Redesigning an antibody against a bacterial acyl carrier protein

The surface this antibody covers is mostly helical, with hydrophobic and aromatic side chains lying among acidic residues and a few arginines. It belongs to a bacterial acyl carrier protein, and the binder is an Fv, the paired variable domains of a heavy chain (HC) and a light chain (LC). None of these binders has been made or tested; all structures and binding effects are computed.

Target sequence: MNAVSQRVKAIIAYYLDVPPELVLENSSLIDDLGADSLGVVEIVLAIEEEFGLDVDDEKADKISTVGDAIRYIEEVRMLRA

Starting design: VH: QVQLVQSGAEVKKPGSSVKVSCKASGYTINNDIISWVRQAPGQGLEYLGYIDVLFDYANYNEKFKGRVTITADKSTSTAYMELSSLRSEDTAVYYCARTSFGGDSILILTVWGQGTMVTVSS VL: DVVMTQSPLSLPVTLGQPASISCRSSQSVQFYSGIKRLNWFQQRPGQSPRRLIYKGSKRDSGVPDRFSGSGSGTDFTLKISRVEAEDVGVYYCMQDRQSPYTFGQGTKLEIK

Predicted structure:
């Protein structure tokens, strides 16, 4: 598990207050981890604040799984490199 | 075993700059956020800003009006804070502090350096 | 900036007695989800700060269970059920809900 994946999973587990073993790439933020739509927005905002990112709102709106969040952050990181 | 070791005390004249180092011992800082906090004598804690070492991105408390620069050197696992145009009110102990992402949670500001006294006097 | 206001600023306590420290924020430090971005730090004389409590009420590893945090929204409390000599120091609340992170003024706990 690379550093971005590990960090995103830790953030999601922290903000949803769920056991980290439940935070798998195919886990749905809403259906599996108990977020609601405002909770997903807060997770995205927390990720932006923690990472200092400028995020594309349209792509951020399409984040539904843990894997979606990891891929999004990996893309943003590559653009900033 | 995780430690942050800071550079030694400094005495500076007004108008000069100071650069404080913060070296990680027992690990690398590559996936960390390193924050800087100061404490003037007899006063409370004030947050200066941070560097996200993974993304090489720094964020600053705007109260310092561009006088602070925070950087990191991954090869030496060392973070730096530079404060320019020093004034007597910048006399303080400067701390670095680590936020880490340890698999199962975020450990926000859980490891602190020993502090570096910076005295600004004419 | 989120202003964090602590009360009292000076807290003399008899050994073995409880202590209570209040922290109020100028705006909510709680996410809609209920997660509280409120931390408590202890600074013993001559030492660096040490985190005691995170998420409003969760104790860090190695923190004695006589320390407890409670509260929500804008109002938070740190309690020490039985003050010991080693508890002397200054206690700070801190919010990490938004940048810049901000601390309360500190509460100096002393044994009287």
């Amino acid at each position: 598990m690379n550093a971005v994946s590990q960090r995103v999973k830790a953030i999601i587990a922290y903000y949803l207050d769920v056991p980290p073993e439940l935070v798998l790439e195919n886990s749905s933020l809403i259906d599996d981890l108990g977020a609601d739509s405002l909770g997903v927005v807060e997770i995205v905002l927390a990720i932006e604040e923690e990472f200092g990112l400028d995020v594309d709102d349209e792509k951020a709106d399409k984040i539904s799984t843990v894997g979606d969040a990891i891929r999004y952050i990996e893309e943003v990181r590559m653009l900033r490199a | 075993q995780v430690q942050l070791v800071q550079s030694g005390a400094e005495v500076k004249k007004p108008g000069s700059s100071v650069k404080v180092s913060c070296k990680a011992s027992g690990y690398t800082i590559n996936n960390d956020i390193i924050s800087w906090v100061r404490q003037a004598p007899g006063q409370g804690l004030e947050y200066l800003g941070y560097i996200d070492v993974l993304f090489d991105y720094a964020n600053y408390n705007e109260k310092f009006k561009g006088r602070v620069t925070i950087t990191a050197d991954k090869s030496t696992s060392t973070a730096y804070m530079e404060l320019s145009s020093l004034r007597s009110e910048d006399t303080a102990v400067y701390y670095c502090a680590r936020t880490s992402f340890g698999g199962d949670s975020i450990l926000i500001l859980t490891v602190w350096g020993q502090g570096t006294m910076v005295t600004v006097s004419s | 900036d989120v202003v964090m206001t602590q009360s009292p600023l000076s807290l003399p306590v008899t050994l073995g007695q409880p202590a209570s420290i209040s922290c109020r924020s100028s705006q909510s430090v709680q996410f809609y989800s209920g997660i509280k971005r409120l931390n408590w730090f202890q600074q013993r004389p001559g030492q660096s700060p040490r985190r005691l409590i995170y998420k409003g009420s969760k104790r860090d590893s190695g923190v004695p269970d006589r320390f407890s945090g409670s509260g929500s929204g804008t109002d938070f409390t740190l309690k020490i059920s039985r003050v010991e000599a080693e508890d002397v120091g200054v206690y700070y609340c801190m919010q990490d809900r938004q940048s810049p992170y901000t601390f309360g003024q500190g509460t100096k706990l002393e044994i009287k």

Numbering runs sequentially along each chain, not by an antibody scheme. Binder residues always carry HC or LC, and unprefixed residues are the target's. Each variant is built from and compared with the working design, the best one so far.

Q: HC Y57, in CDR-H2, rests against G52 and R80, while HC S105, in CDR-H3, grazes A10 and Y14. With HC Y57F and HC S105L, does the binder become less sticky?

A: Yes, it is predicted to be less sticky, and both substitutions are dropped. No reliable bound structure emerges, so contacts cannot tell us whether the missing tyrosine hydroxyl or the bulkier leucine is responsible.

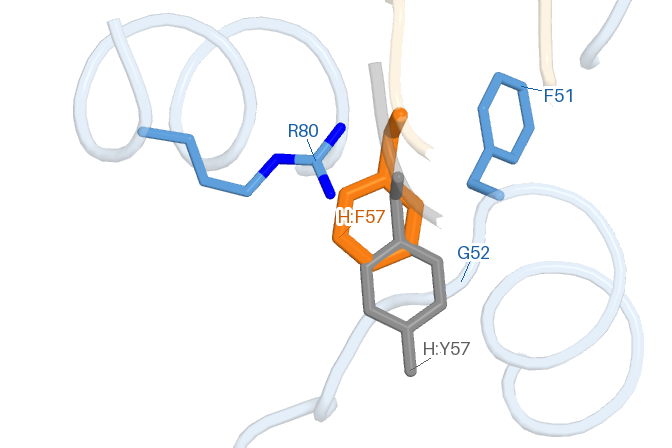
HC Y57F near F51, G52 and R80, with the old side chain gray, the new one orange and target residues blue. These views use one predicted model apiece and draw its polar contacts as dashes; some don't hold up in repeat predictions, and the text doesn't count them.

Q: HC N31, in CDR-H1, touches A3 and hydrogen-bonds to R7. LC F31, in CDR-L1, lies against Y15, E42 and A46. Does pairing HC N31D with LC F31L raise, lower or preserve binding?

A: It roughly preserves predicted binding, so the working design stands. The aspartate keeps A3 and a backbone hydrogen bond to R7 but loses the side-chain bond, and the leucine reaches only Y15. Neighboring contacts shift in both directions. Neither original side chain seems essential.

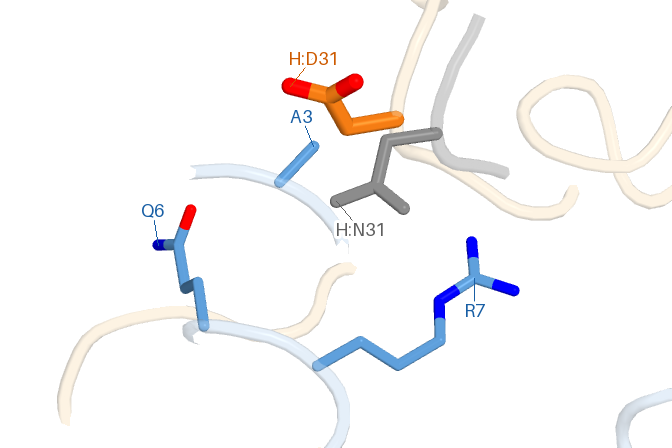
HC N31D beside A3, Q6 and R7.

Q: HC I106, in CDR-H3, sits against I11 and Y14. Does the HC I106F variant lose affinity?

A: No, modelled affinity is about the same, and isoleucine stays. The ring additionally reaches A10 and E50, and LC Y54 now meets Y14. Covering more surface here is apparently not enough to help.

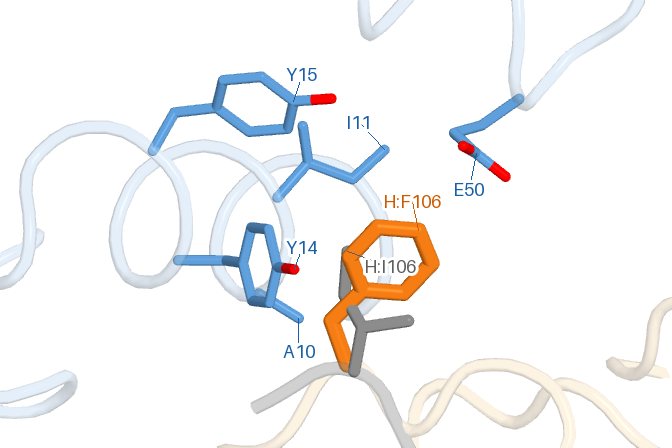
HC I106F among A10, I11, Y14, Y15 and E50.

Q: HC L54, in CDR-H2, leans on A3, R7 and R77, and LC F31 covers Y15, E42 and A46. Do HC L54D and LC F31R make the binder less sticky?

A: Yes, the prediction is less sticky, and neither is kept. The binding geometry is uncertain. Each new charge has an opposite charge nearby, but the price of shedding water and giving up hydrophobic packing may exceed that attraction at either site.

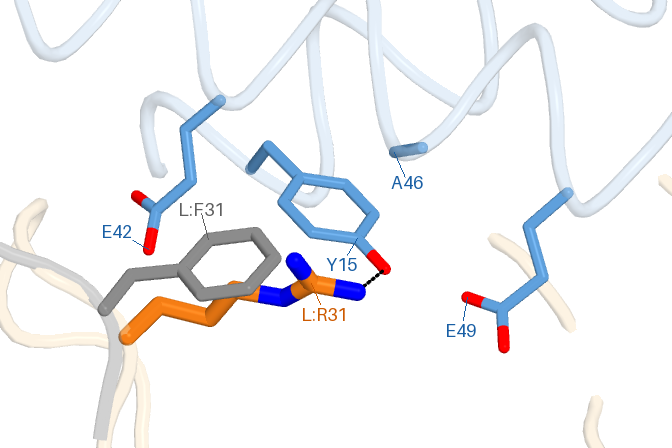
LC F31R with Y15, E42, A46 and E49.

Q: HC I33, in CDR-H1, just brushes E50, and HC D52, in CDR-H2, forms a salt bridge with R7. Do HC I33D and HC D52N together raise, lower or preserve binding?

A: They lower computed binding and are set aside. The complex cannot be placed with confidence. One substitution brings a negative charge near E50 and the other removes the charge paired with R7, so either could hurt.

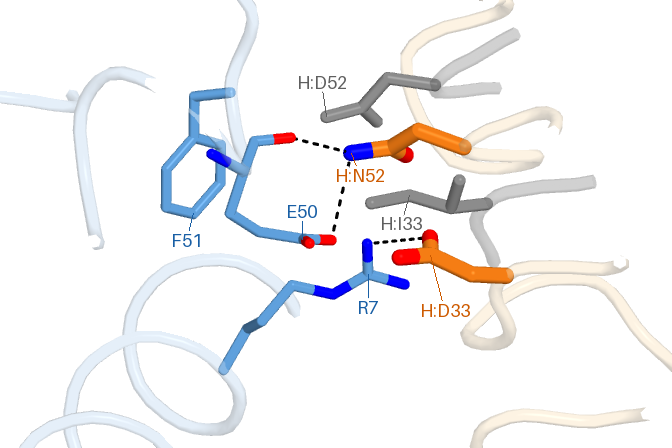
HC D52N and HC I33D near R7, E50 and F51.

Q: Back in CDR-H3, HC I106 still contacts I11 and Y14. Does the HC I106Y variant lose affinity?

A: No, it gains a great deal of predicted affinity and becomes the working design. The tyrosine lies against A10, I11, Y14 and E50 and hydrogen-bonds to E50. HC F101 also picks up A10, although backbone hydrogen bonds from HC N31 to R7 and LC S99 to E49 disappear. Phenylalanine reaches the same residues without benefit, which points to the hydroxyl and its bond to the glutamate as the likely difference.

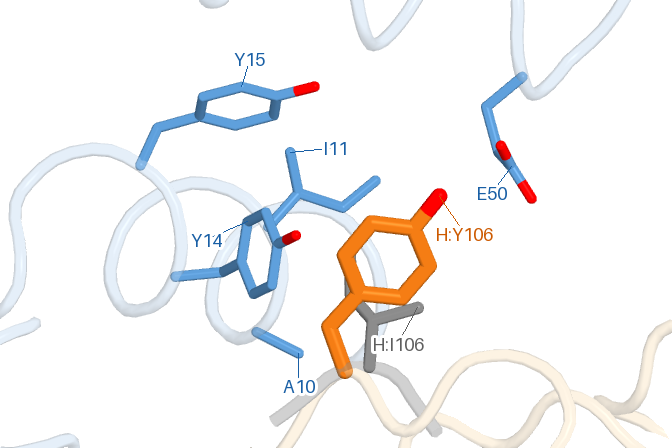
HC I106Y among A10, I11, Y14, Y15 and E50.

Q: HC I33 now makes glancing contact with R7 and E50. With HC I33D alone, does the binder become less sticky?

A: Yes, it is expected to be far less sticky, so isoleucine remains. There is no dependable structure to inspect, but a partly buried carboxylate near E50 is a plausible cause. Even a residue that hardly touches the target can be costly to change.

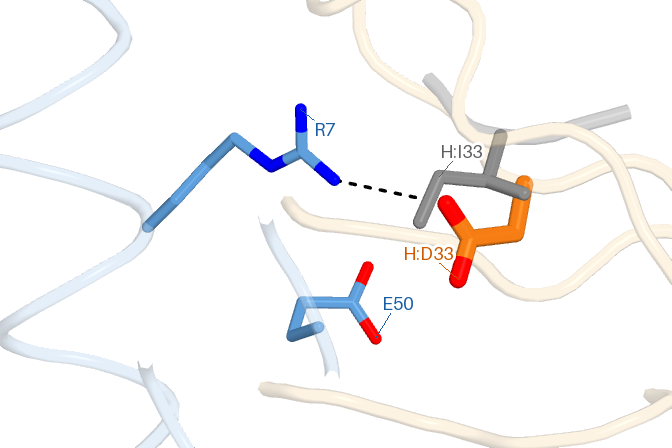
HC I33D with R7 and E50.

Q: In CDR-H3, HC F101 presses on R7, A10 and I11, while HC S105 skims A10. Does combining HC F101Y and HC S105N raise, lower or preserve binding?

A: It sharply lowers predicted binding, and the pair is discarded. The tyrosine keeps R7 and I11 but loses A10, the asparagine still only skims A10, and HC N31 trades a hydrogen bond to Q6 for a backbone bond to R7. These modest changes do not explain so large a drop. A hydroxyl may be unwelcome beside A10 and I11, but the asparagine could also be responsible.

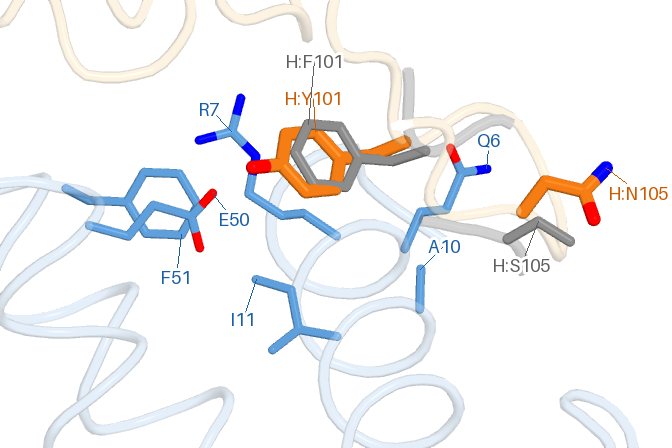
HC F101Y and HC S105N near R7, A10, I11 and F51.

Q: LC I35, in CDR-L1, rests on Y15. Does the LC I35G variant lose affinity?

A: Yes, modelled affinity falls, and the isoleucine is retained. Glycine scarcely reaches Y15, and HC F101 loses A10, though HC Y50 gains a hydrogen bond to the E49 backbone. Less cover for the Y15 ring and a floppier loop are the likely costs.

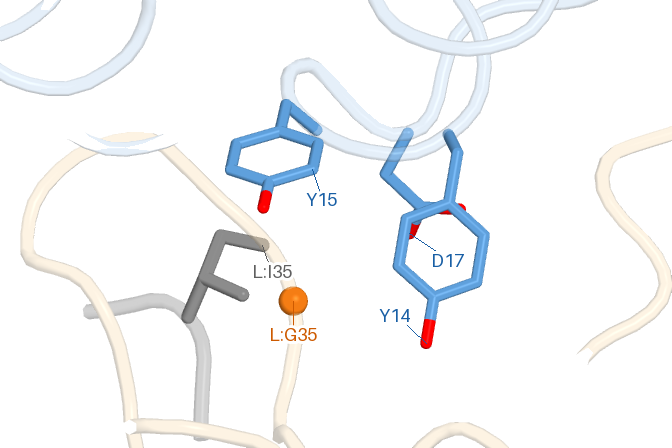
LC I35G beside Y14, Y15 and D17.

Q: HC F55, in CDR-H2, nestles against V4, F51 and R77. HC Y106 touches A10, I11 and Y14 and hydrogen-bonds to E50. Do HC F55Y and HC Y106R make the binder less sticky?

A: Yes, much less sticky by prediction, and neither carries forward. No convincing complex appears. Arginine could in principle pair with E50, but it may fit poorly where the ring sits, and the other substitution puts a hydroxyl in largely hydrophobic surroundings. Their effects cannot be separated.

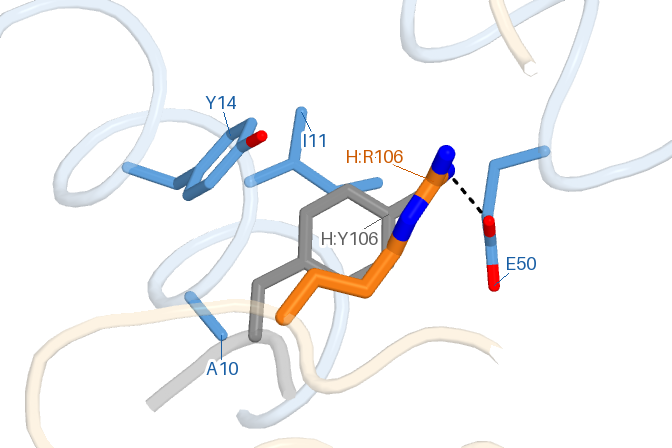
HC Y106R with A10, I11, Y14 and E50.

Q: HC L54 contacts A3, R7 and R77, and its neighbor HC F55 contacts V4, F51 and R77. Do HC L54Y and HC F55E raise, lower or preserve binding?

A: They greatly lower computed binding, leaving the working design unchanged. The bound arrangement is unresolved. Glutamate is probably a poor partner for V4 and F51, even with R77 close by, and the larger tyrosine may crowd the site.

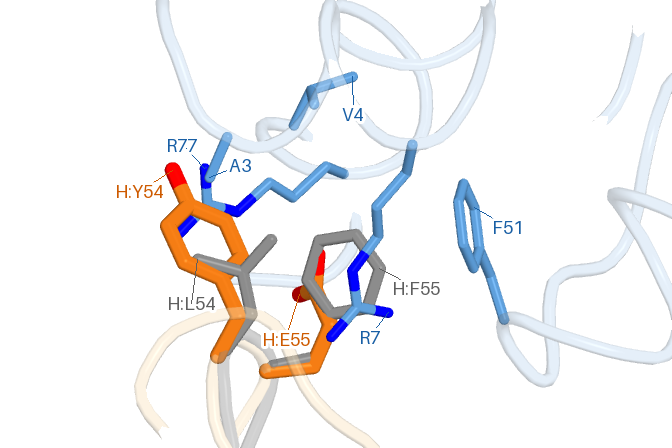
HC L54Y and HC F55E, laid onto the working design's pose, with A3, V4, R7, F51 and R77.

Q: HC D104, in CDR-H3, sits against P20, and LC F31 against Y15, E42 and A46. Does the variant with HC D104G and LC F31S lose affinity?

A: No, it gains predicted affinity, and both substitutions enter the working design. The serine hydrogen-bonds to E42, while the glycine lightly brushes A10, A13 and P20. HC F55 adds contact with L53, and LC I35 with Y14. The gain could come from giving E42 a polar partner, from removing a charge beside the nonpolar P20, or from both.

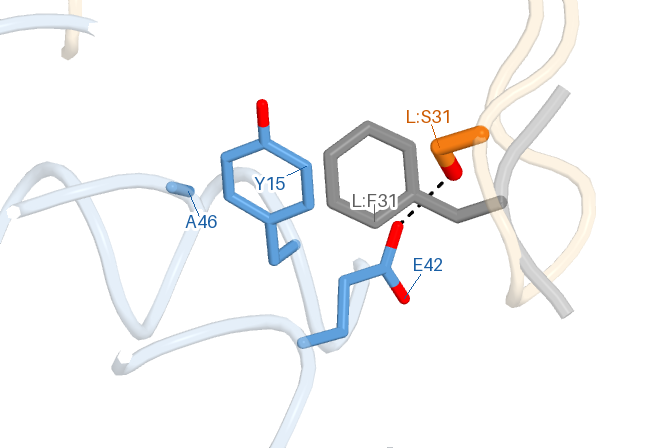
LC F31S near Y15, E42 and A46.

Q: HC D52 holds its salt bridge to R7, and LC Y32, in CDR-L1, meets E42 through packing and a backbone hydrogen bond. With HC D52N and LC Y32S, does the binder become less sticky?

A: Yes, it is predicted to be far less sticky, and both are rejected. New contacts cannot be assigned reliably. Both variants containing HC D52N fare worse, which suggests the salt bridge matters, but that substitution never appears alone, and losing the ring against E42 may also count.

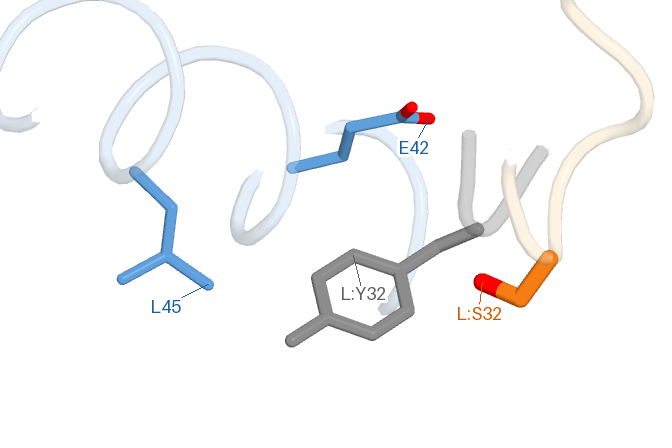
LC Y32S, laid onto the working design's pose, with E42 and L45.

Q: LC S31 hydrogen-bonds to E42. Does LC S31Y raise, lower or preserve binding?

A: It lowers modelled binding, so serine stays. The tyrosine lies against Y15 and E42 without that hydrogen bond. Farther off, HC Y50 loses its bond to the E50 backbone, and HC F55 loses R7 and L53. A small hydroxyl side chain seems to fit better here than a ring, which may shift how the whole antibody sits.

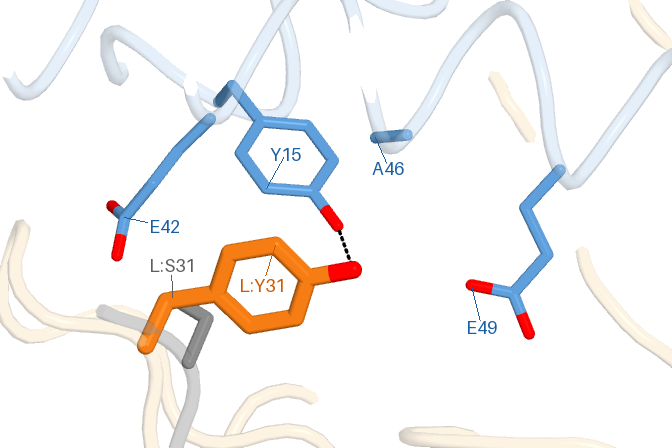
LC S31Y with Y15, E42, A46 and E49.

Q: HC Y106 is tucked against I11, Y14 and E50, with a hydrogen bond to E50. Does the HC Y106L variant lose affinity?

A: Yes, the predicted loss is large, and tyrosine is kept. Leucine touches only Y14. Hydrogen bonds from HC N31 and HC Y50 to the target's backbone also go, as does the contact between HC L54 and V4. This supports the idea that the site needs both tyrosine's reach and its hydroxyl.

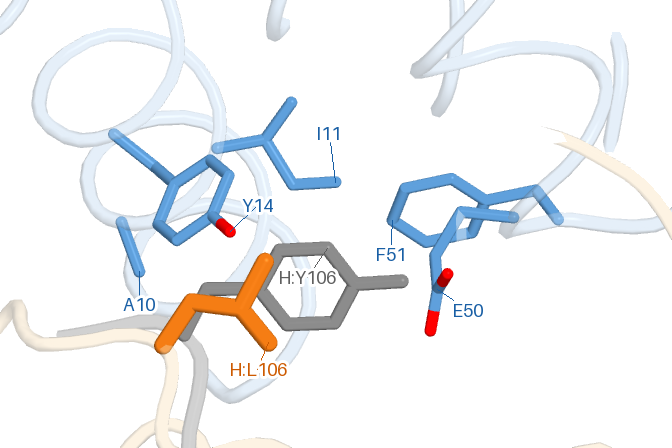
HC Y106L among A10, I11, Y14, E50 and F51.

Q: LC K58, in CDR-L2, forms a salt bridge with D17 in a target loop. With LC K58R, does the binder become less sticky?

A: No, it is expected to be about equally sticky, and lysine remains. Arginine makes the same salt bridge, so either positive side chain appears to serve.

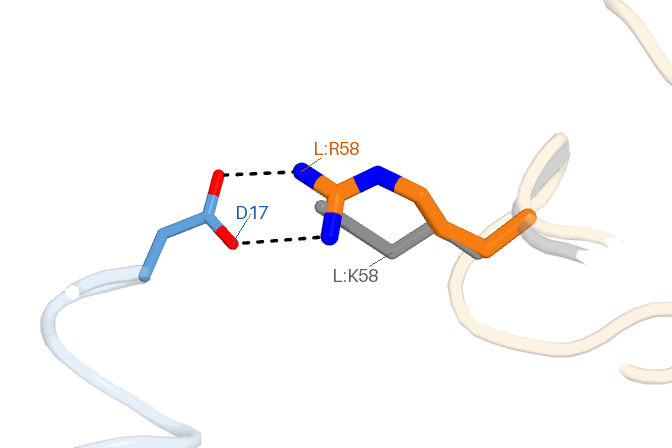
LC K58R beside D17.

The best design overall carries HC D104G, HC I106Y and LC F31S. It is predicted to bind far better than the starting design, with moderate confidence in the modelled interface.

Final design: VH: QVQLVQSGAEVKKPGSSVKVSCKASGYTINNDIISWVRQAPGQGLEYLGYIDVLFDYANYNEKFKGRVTITADKSTSTAYMELSSLRSEDTAVYYCARTSFGGGSYLILTVWGQGTMVTVSS VL: DVVMTQSPLSLPVTLGQPASISCRSSQSVQSYSGIKRLNWFQQRPGQSPRRLIYKGSKRDSGVPDRFSGSGSGTDFTLKISRVEAEDVGVYYCMQDRQSPYTFGQGTKLEIK

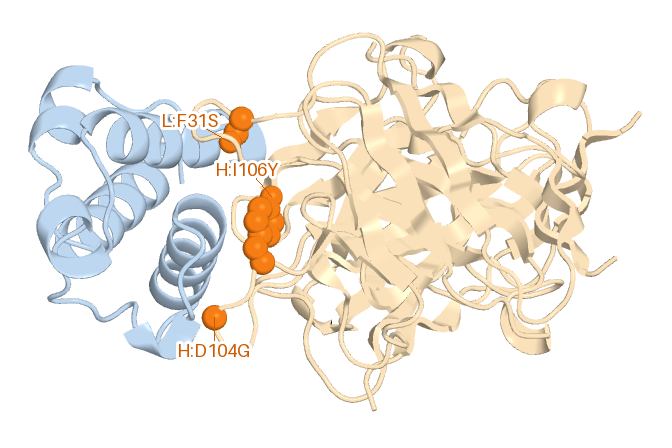
The final complex, with the target pale blue, the binder pale orange and side chains that differ from the start as orange spheres.

Against this target, the predictions most clearly favor tyrosine at HC 106, where a ring can lie on I11 and Y14 while its hydroxyl reaches E50. They also favor serine at LC 31 as a small hydrogen-bond partner for E42, alongside glycine at HC 104, whose separate contribution is unknown. Isoleucine is worth keeping at HC 33, next to F51, and at LC 35, over Y14 and Y15.

With less certainty, because the evidence comes from paired substitutions, they favor hydrophobic side chains at HC 54, HC 55 and HC 101, and an aspartate at HC 52 facing R7. Positive charges meet the acidic residues in the model: LC R37 pairs with E50, and LC K55 and either lysine or arginine at LC 58 pair with D17. The changes to avoid are trimming away the packing at HC 106 or LC 35, putting tyrosine at LC 31, and swapping a hydrophobic residue for a charged one merely because an opposite charge lies nearby.